# Mutating a nanobody at its interface with a MarR family regulator

The target is a MarR family DNA-binding transcriptional regulator from Raineyella, possibly one domain of it.

Target sequence: MIEQQSRPIGYWAKHLDTLINRAFEQALQDDDVTRRQWQVLSTLSWGGRSAESLHETLDAFRCDEGDSLDAAIKALEQRGWLVARDGILALTTAGETACEDLRQDVDKVRADMSRGISPEDFRIAVDTLQAMCDNLSPAHKD

Starting nanobody, numbered sequentially: QVQLVETGGGLVQPGGSLRLSCTASGFIFILYAMTWYRQAPGKQRELVAVIDEFVGITNYTDSVRGRFTISRDNTKNMVYLQMNSLKPEDTAVYYCNVRGSESWGQGTQVTVSS

Here is the predicted structure of the unmutated complex.
Amino acid sequence: MIEQQSRPIGYWAKHLDTLINRAFEQALQDDDVTRRQWQVLSTLSWGGRSAESLHETLDAFRCDEGDSLDAAIKALEQRGWLVARDGILALTTAGETACEDLRQDVDKVRADMSRGISPEDFRIAVDTLQAMCDNLSPAHKD
Amino acid sequence: QVQLVETGGGLVQPGGSLRLSCTASGFIFILYAMTWYRQAPGKQRELVAVIDEFVGITNYTDSVRGRFTISRDNTKNMVYLQMNSLKPEDTAVYYCNVRGSESWGQGTQVTVSS
């Protein structure tokens, strides 16, 4: 913001994460859709799935904030965007339309974030951040 | 200027396996979900598998679930489809695609025949 100052990499990592989360929240805001609800919509846009299959897929990606997966499914059912029939969850026509509209808004966030950044530079930035996380990870439990 | 190049197809007997590869360029690969489609002779192109851009959340059409596995390598801009327990009905040209792109590669022919 304001005066040019040298900032450590941790400041930029936290600041970027904050900005990304805010941008996604704004992109979903017009339809009052949570990130968890978006995950369900986008997954089912590729085809209907059993509730068990959806849980197995999405429980591996936990949201630190917001509703549970069951709450997100219920909310989307109440809006008429998905239906459950014989254990299969699928988007309704209204749900498919809502998903496509939201996807366009999400794509705009990604375009804005990457503006002026080449695919190679973006890949290098991500690879570098991942390598730093690996270097600092205590994942060597053995 | 999205470019997609599929390889790895071939002739295989029922019950066999193949691994398809797709090299993608012309877009920021890591930001987008990647898909495999297939088109059998005289049929419409159909979605087979998808892998998302977040943590690799996958979905499959019912006819291949449990037999096919989609994966991606973001460092190489590559997408894979491991196809096991192949059946004659899996015979098709296989295409990878980036979500919503109108650009298609040449595809790779998979033929499952006894």
């Amino acid at each position: 913001m304001i005066e040019q100052q040298s900032r450590p990499i941790g400041y930029w990592a936290k600041h970027l994460d904050t900005l990304i989360n805010r941008a996604f929240e704004q992109a979903l805001q017009d339809d009052d859709v949570t990130r968890r609800q978006w995950q369900v919509l986008s997954t089912l846009s590729w085809g209907g799935r059993s509730a068990e299959s959806l849980h197995e897929t999405l429980d591996a990606f936990r949201c630190d904030e917001g509703d549970s997966l069951d709450a997100a499914i219920k909310a989307l059912e109440q809006r008429g965007w998905l239906v459950a029939r014989d254990g299969i969850l699928a988007l309704t026509t209204a749900g498919e339309t809502a998903c496509e509209d939201l996807r366009q808004d999400v794509d705009k966030v990604r375009a804005d974030m990457s503006r002026g950044i080449s695919p190679e530079d973006f890949r290098i930035a991500v690879d570098t951040l991942q390598a730093m996380c690996d270097n600092l990870s205590p994942a060597h439990k053995d | 200027q999205v470019q997609l190049v599929e390889t790895g197809g071939g002739l295989v007997q029922p019950g066999g396996s193949l691994r398809l590869s797709c090299t993608a360029s012309g877009f920021i690969f890591i930001l987008y979900a990647m898909t495999w489609y297939r088109q059998a002779p005289g049929k419409q192109r159909e979605l087979v598998a998808v892998i998302d851009e977040f943590v690799g959340i996958t979905n499959y059409t019912d006819s291949v679930r449990g037999r096919f596995t989609i994966s991606r390598d973001n460092t190489k801009n590559m997408v894979y489809l491991q196809m096991n327990s192949l059946k004659p009905e899996d015979t098709a040209v296989y295409y990878c695609n980036v979500r919503g792109s109108e650009s298609w590669g040449q595809g790779t022919q998979v033929t499952v025949s006894s």

All structures and outcomes here are computational predictions, not experimental measurements.

## The CDR1 side of the interface

The first candidate puts leucine in place of the binder's Ile28 and is strongly disfavored by the calculation. Ile28, in CDR1, packs against the target's Pro119 and Phe122, whereas the mutant cannot be placed reliably. Both side chains are equally large, so the position of the branch probably matters. The starting design remains the baseline.

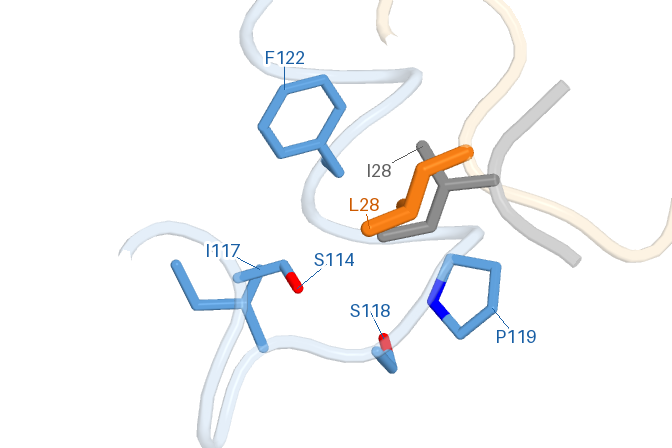
Leucine in place of Ile28 near the target's Pro119 and Phe122, with the old side chain gray, the new one orange and target residues blue. Each close-up shows one of several predicted models, with close polar atoms joined by dashes; some don't hold up in repeat predictions, and the text doesn't count them.

Arginine in place of Tyr32, phenylalanine in place of Val50 and threonine in place of Arg99 are together predicted to destabilize the complex greatly. Tyr32 has no consistent partner, but Val50 in CDR2 and Arg99 in CDR3 both rest on the target's Trp46. Crowding that ring from one side and withdrawing from another could be costly, though no dependable model emerges to separate the three mutations.

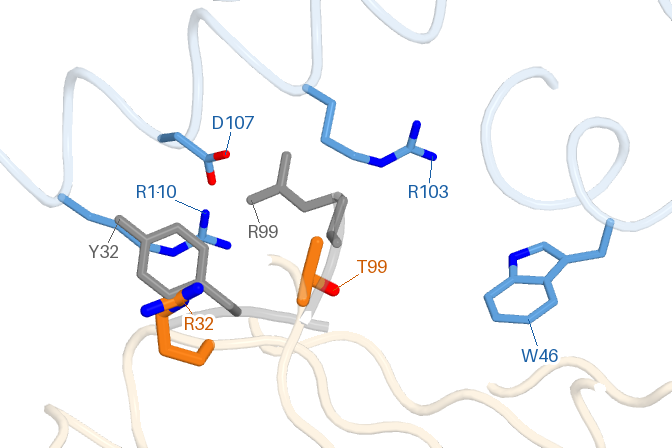
Threonine at 99 and arginine at 32, with the target's Trp46, Arg103, Asp107 and Arg110.

With proline in place of Leu31, predicted stability falls sharply and the binding geometry becomes uncertain. Leu31 lies against the target's Phe122. Proline has less reach and constrains the backbone, either of which could spoil that fit.

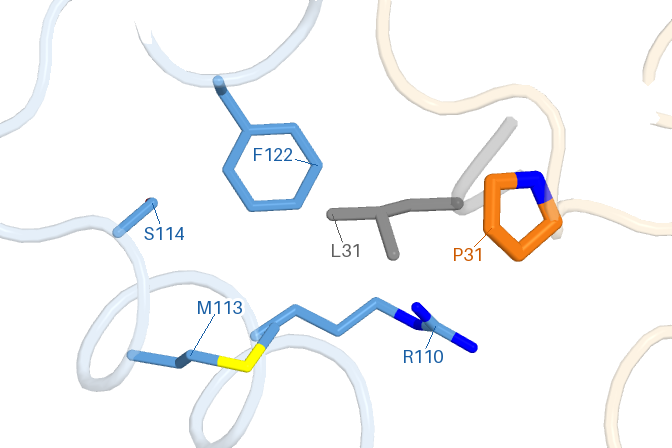
Proline in place of Leu31, near the target's Met113 and Phe122.

Phenylalanine in place of Tyr32 leaves predicted stability about the same. Neither ring contacts the target consistently, so the hydroxyl seems dispensable. Elsewhere, the binder's Ala33 packs against the target's Trp46 and its Thr75 gains a backbone hydrogen bond with the target's Arg123, without net benefit. The baseline is unchanged.

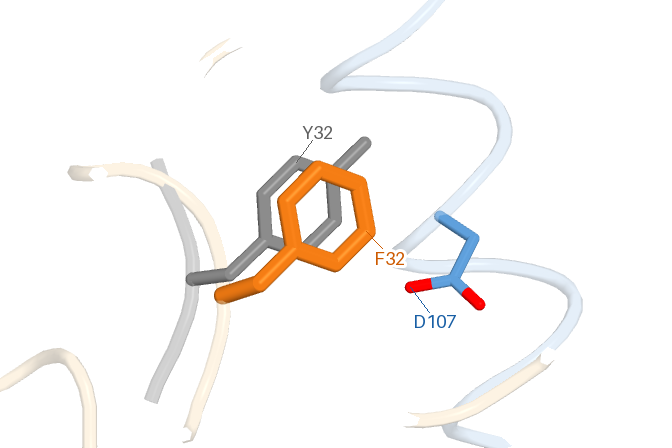
Phenylalanine in place of Tyr32, with the target's Asp107.

## Around the target's Phe24 and Arg110

Aspartate in place of Ile30, proline in place of Ala33 and arginine in place of Phe54 are jointly favored by the calculation. Asp30 keeps the contact with the target's Phe122, loses Val126 and forms a salt bridge with Arg123. Ala33 only grazed the target's Trp46, while Pro33 packs against Arg110. In CDR2, Phe54 hardly reached the target, but Arg54 lies against its Phe24 and hydrogen-bonds to Asn21, using both a long stem and a polar tip. The binder's Leu31 and Tyr32 also gain packing, while Thr35, Glu53 and Ile57 lose some. No single mutation can be credited, and all three enter the baseline.

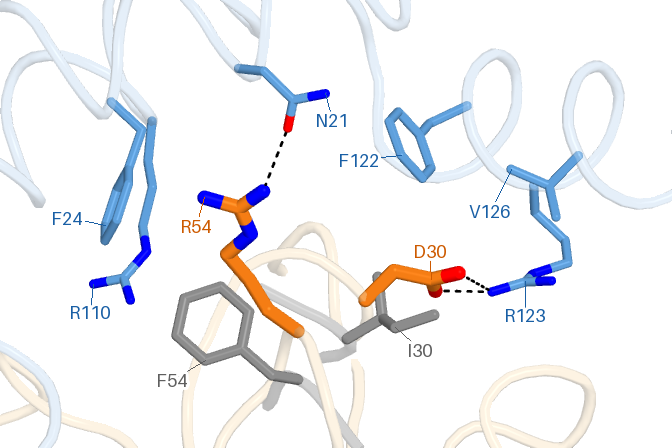
Aspartate at 30 and arginine at 54, with the target's Asn21, Phe24, Phe122 and Arg123.

Combining histidine in place of Glu53, threonine in place of Ile57 and lysine in place of Arg99 is predicted to destabilize the complex severely, leaving no trustworthy arrangement. In the baseline, Glu53 pairs with the target's Arg110, Ile57 packs against its Leu58 and Phe61, and Arg99 forms salt bridges with its Glu100 and Asp107. Removing an acid, shrinking a hydrophobic side chain and reshaping a base could each contribute.

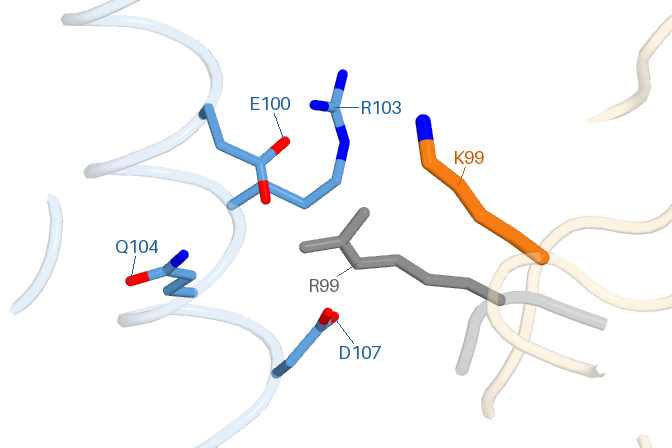
Lysine in place of Arg99, with the target's Glu100, Arg103 and Asp107.

The next candidate has tyrosine in place of Phe27, phenylalanine in place of Tyr32 and lysine in place of Arg54, and the calculation strongly disfavors it. Position 27 still only brushes the target's Pro119, and position 32 still packs against Arg110. Lys54, however, loses the target's Asn21 and Phe24 and sits near the like charge of Arg35, while the binder's Ile57 loses the target's Leu58. Lysine is the likeliest cause, although it is not tested alone.

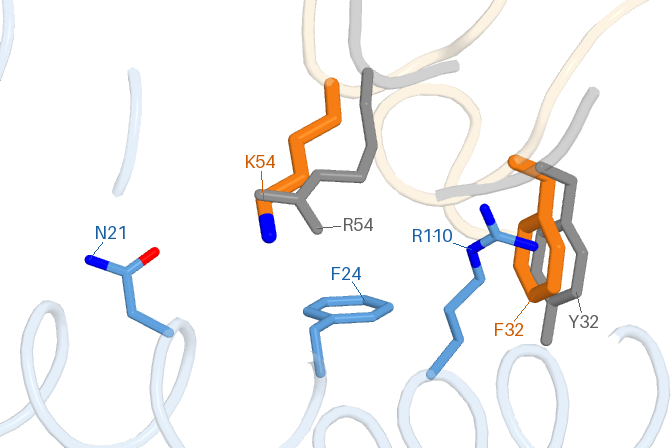
Lysine at 54 and phenylalanine at 32, with the target's Asn21, Phe24 and Arg110.

Tryptophan in place of Arg54 is essentially neutral in the calculation. It gives up the hydrogen bond to the target's Asn21 but keeps the packing on Phe24, and the binder's Thr35 regains the target's Trp46. Reaching Phe24, as arginine and tryptophan do but phenylalanine and lysine do not, may matter more than charge. The baseline keeps arginine.

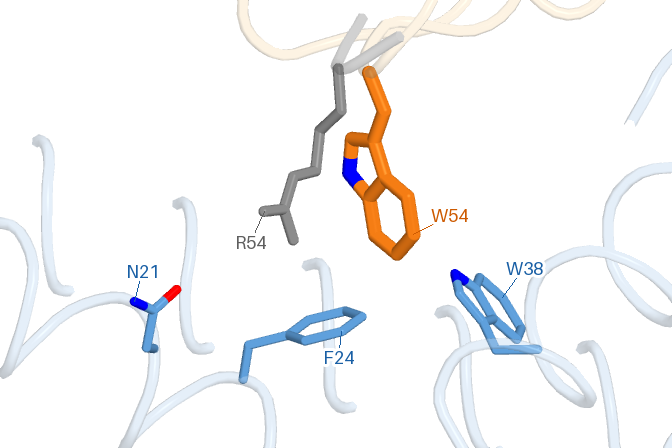
Tryptophan in place of Arg54, with the target's Asn21, Phe24 and Trp38.

Aspartate in place of Glu53 is predicted to stabilize the complex and joins the baseline. Both acids form a salt bridge with the target's Arg110, and the only other difference is a lost hydrogen bond from the binder's Asn59 to the backbone of the target's Thr43. These contacts do not explain the gain.

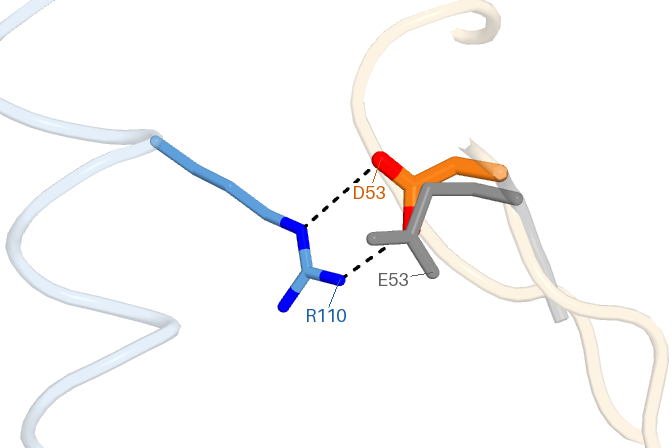
Aspartate in place of Glu53, with the target's Arg110.

## Along CDR2 and across to CDR1

Asparagine in place of Asp30, together with glutamine in place of Thr35, is disfavored by the calculation. Asn30 still touches the target's Phe122 but, being neutral, loses the salt bridge with Arg123, which also loses its backbone hydrogen bond with the binder's Asn74. Gln35 makes no lasting contact where threonine grazed the target's Trp46. Either mutation could be responsible, and neither is kept.

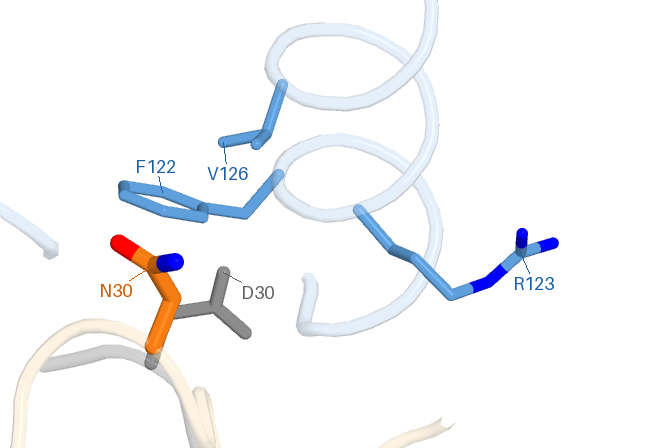
Asparagine in place of Asp30, with the target's Phe122, Arg123 and Val126.

With valine in place of Asn59, the complex is predicted to be more stable. Both residues pack against the target's Thr43 and Trp46, and a nonpolar side chain plausibly suits this spot better than an amide that no longer hydrogen-bonds. The binder's Val55 also leaves the target's Phe61 for Trp38 and Gln39, making a backbone hydrogen bond with the latter. Val59 enters the baseline even though the binder's Pro33 and Asp53 both lose the target's Arg110, so that salt bridge appears dispensable.

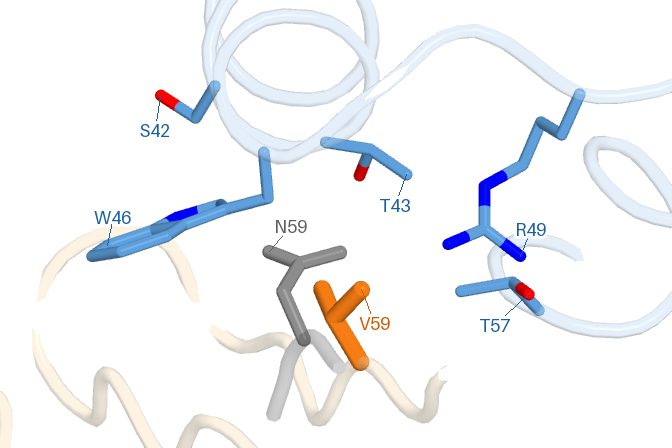
Valine in place of Asn59, with the target's Thr43, Trp46 and Thr57.

Proline in place of Phe27 and proline in place of Val55 bring a large predicted destabilization, with no convincing model of the complex. Phe27 scarcely meets the target, but Val55 packs against its Trp38, Gln39 and Ser42 and has the backbone hydrogen bond with Gln39. Proline lacks an amide hydrogen and restricts backbone angles, so it could distort either loop.

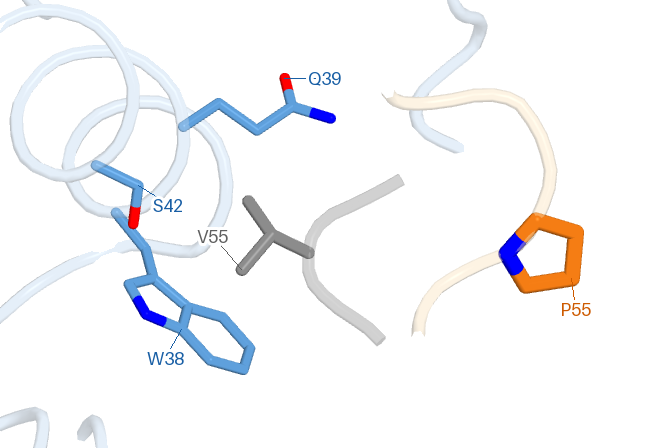
Proline in place of Val55, overlaid on the baseline's pose beside the target's Trp38, Gln39 and Ser42.

Lysine in place of Leu31, paired with valine in place of Gly56, is heavily disfavored by the calculation, and the nanobody's position is left unresolved. Leu31 packs against the target's Met113 and Phe122, an unpromising environment for a charge, and makes a backbone hydrogen bond with Arg110. Gly56 lies at the fringe of the target's Gln39 and Phe61, where valine might crowd the interface or strain the loop.

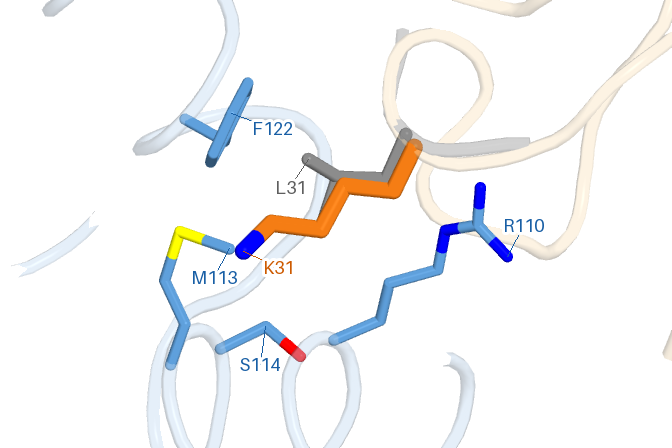
Lysine in place of Leu31, overlaid on the baseline's pose near the target's Arg110, Met113 and Phe122.

Tryptophan in place of Tyr32 makes little difference to predicted stability. The larger ring reaches the target's Asp107 as well as Arg110, and the binder's Pro33 and Asp52 also engage that arginine. However, the binder's Thr35 loses the target's Trp46 and its Val55 loses Ser42, so gains and losses may cancel. Tyrosine stays.

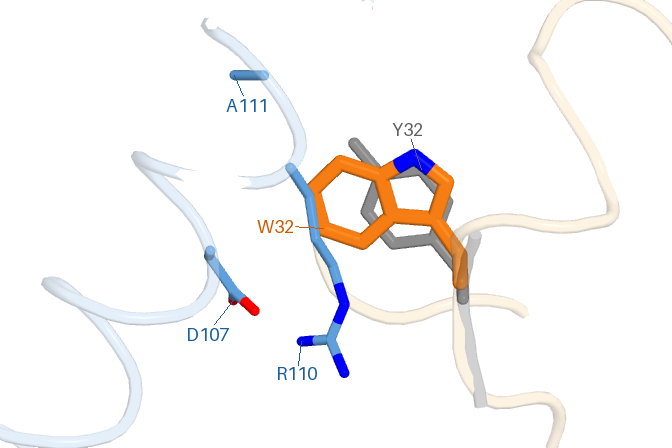
Tryptophan in place of Tyr32, with the target's Asp107 and Arg110.

Tyrosine in place of Phe27, leucine in place of Val50 and proline in place of Thr58 are predicted to destabilize the complex markedly, and no reliable geometry results. Phe27 is peripheral, whereas Val50 packs against the target's Trp46 and Thr58 against its Phe61. Extra bulk at 50 or a constrained backbone at 58 could disturb CDR2, but the effects cannot be separated.

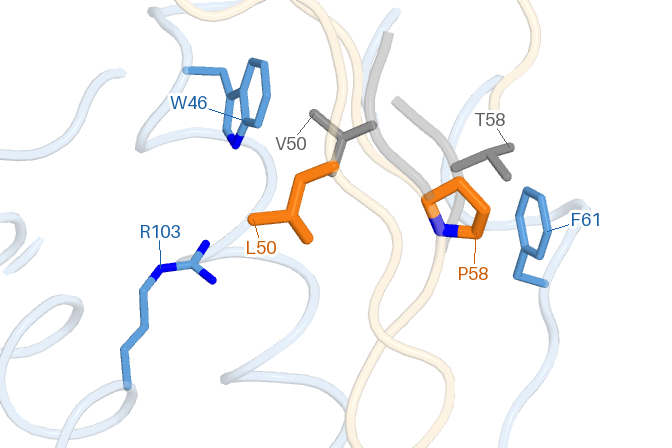
Leucine at 50 and proline at 58, with the target's Trp46, Phe61 and Arg103.

Serine in place of Asp30 and leucine in place of Val55 are favored by the calculation, and both are kept. Ser30 only skims the target's Phe122 and Val126 and gives up the salt bridge with Arg123, which therefore seems not to be essential. Leu55 retains the target's Trp38 and Gln39, loses Ser42 and adds a backbone hydrogen bond with Arg35. The binder's Val59 trades the target's Trp46 for Thr57, its Thr75 gains Val126 and its Ile57 loses Ser42, while Arg54 approaches the like charge of the target's Arg35. Better seating of CDR2 may explain the gain, though leucine is not tested alone.

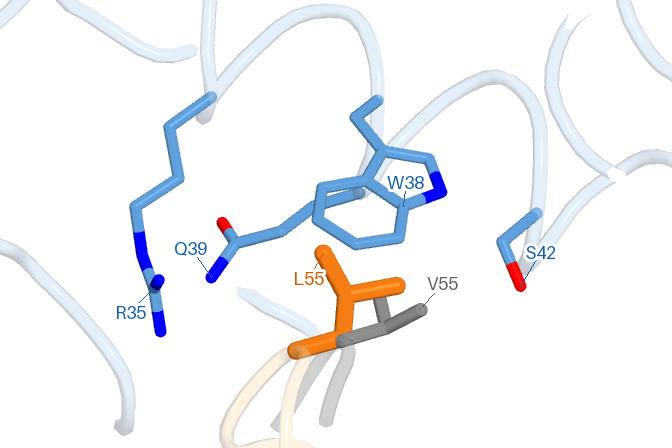
Leucine in place of Val55, with the target's Arg35, Trp38, Gln39 and Ser42.

## The interface as a whole

This last candidate is the best overall, with a confidently modelled interface and far greater predicted stability than the start. It carries Ser30, Pro33, Asp53, Arg54, Leu55 and Val59.

Final sequence: QVQLVETGGGLVQPGGSLRLSCTASGFIFSLYPMTWYRQAPGKQRELVAVIDDRLGITVYTDSVRGRFTISRDNTKNMVYLQMNSLKPEDTAVYYCNVRGSESWGQGTQVTVSS

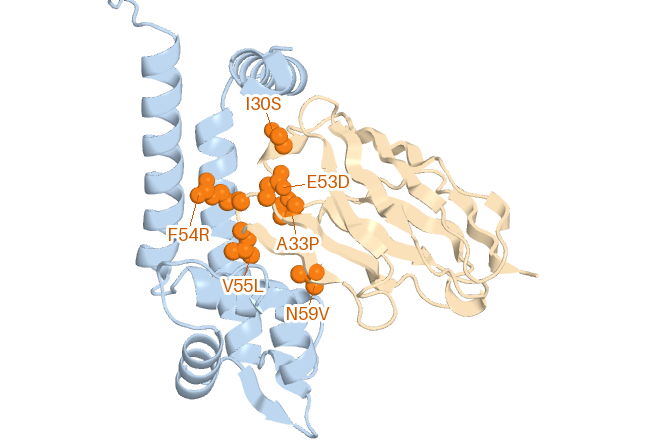
The final complex, with the target pale blue, the binder pale orange and side chains that differ from the start as orange spheres.

The predictions favor hydrophobic CDR1 side chains against the target's Phe122, specifically isoleucine at 28 and leucine at 31. The target's Trp46 is covered by the binder's Thr35, Leu47, Val50 and Arg99. In CDR2, the preferred design has a large side chain at 54 that reaches the target's Phe24, aspartate at 53, and aliphatic residues at 55, 57 and 59 along the target surface formed by Trp38, Gln39, Thr43, Leu58 and Phe61. The framework adds salt bridges from Asp62 to the target's Arg49 and from Arg65 to its Glu56, though neither position is mutated.

Position 32 accepts different aromatic rings, and salt bridges from 30 and 53 appear optional. The predictions argue against leucine at 28 and proline at 31. Less certainly, because these occur only in combinations, they also discourage lysine at 31 or 54, more bulk at 50 or 56, proline at 55 or 58, and replacing Ile57 or Arg99.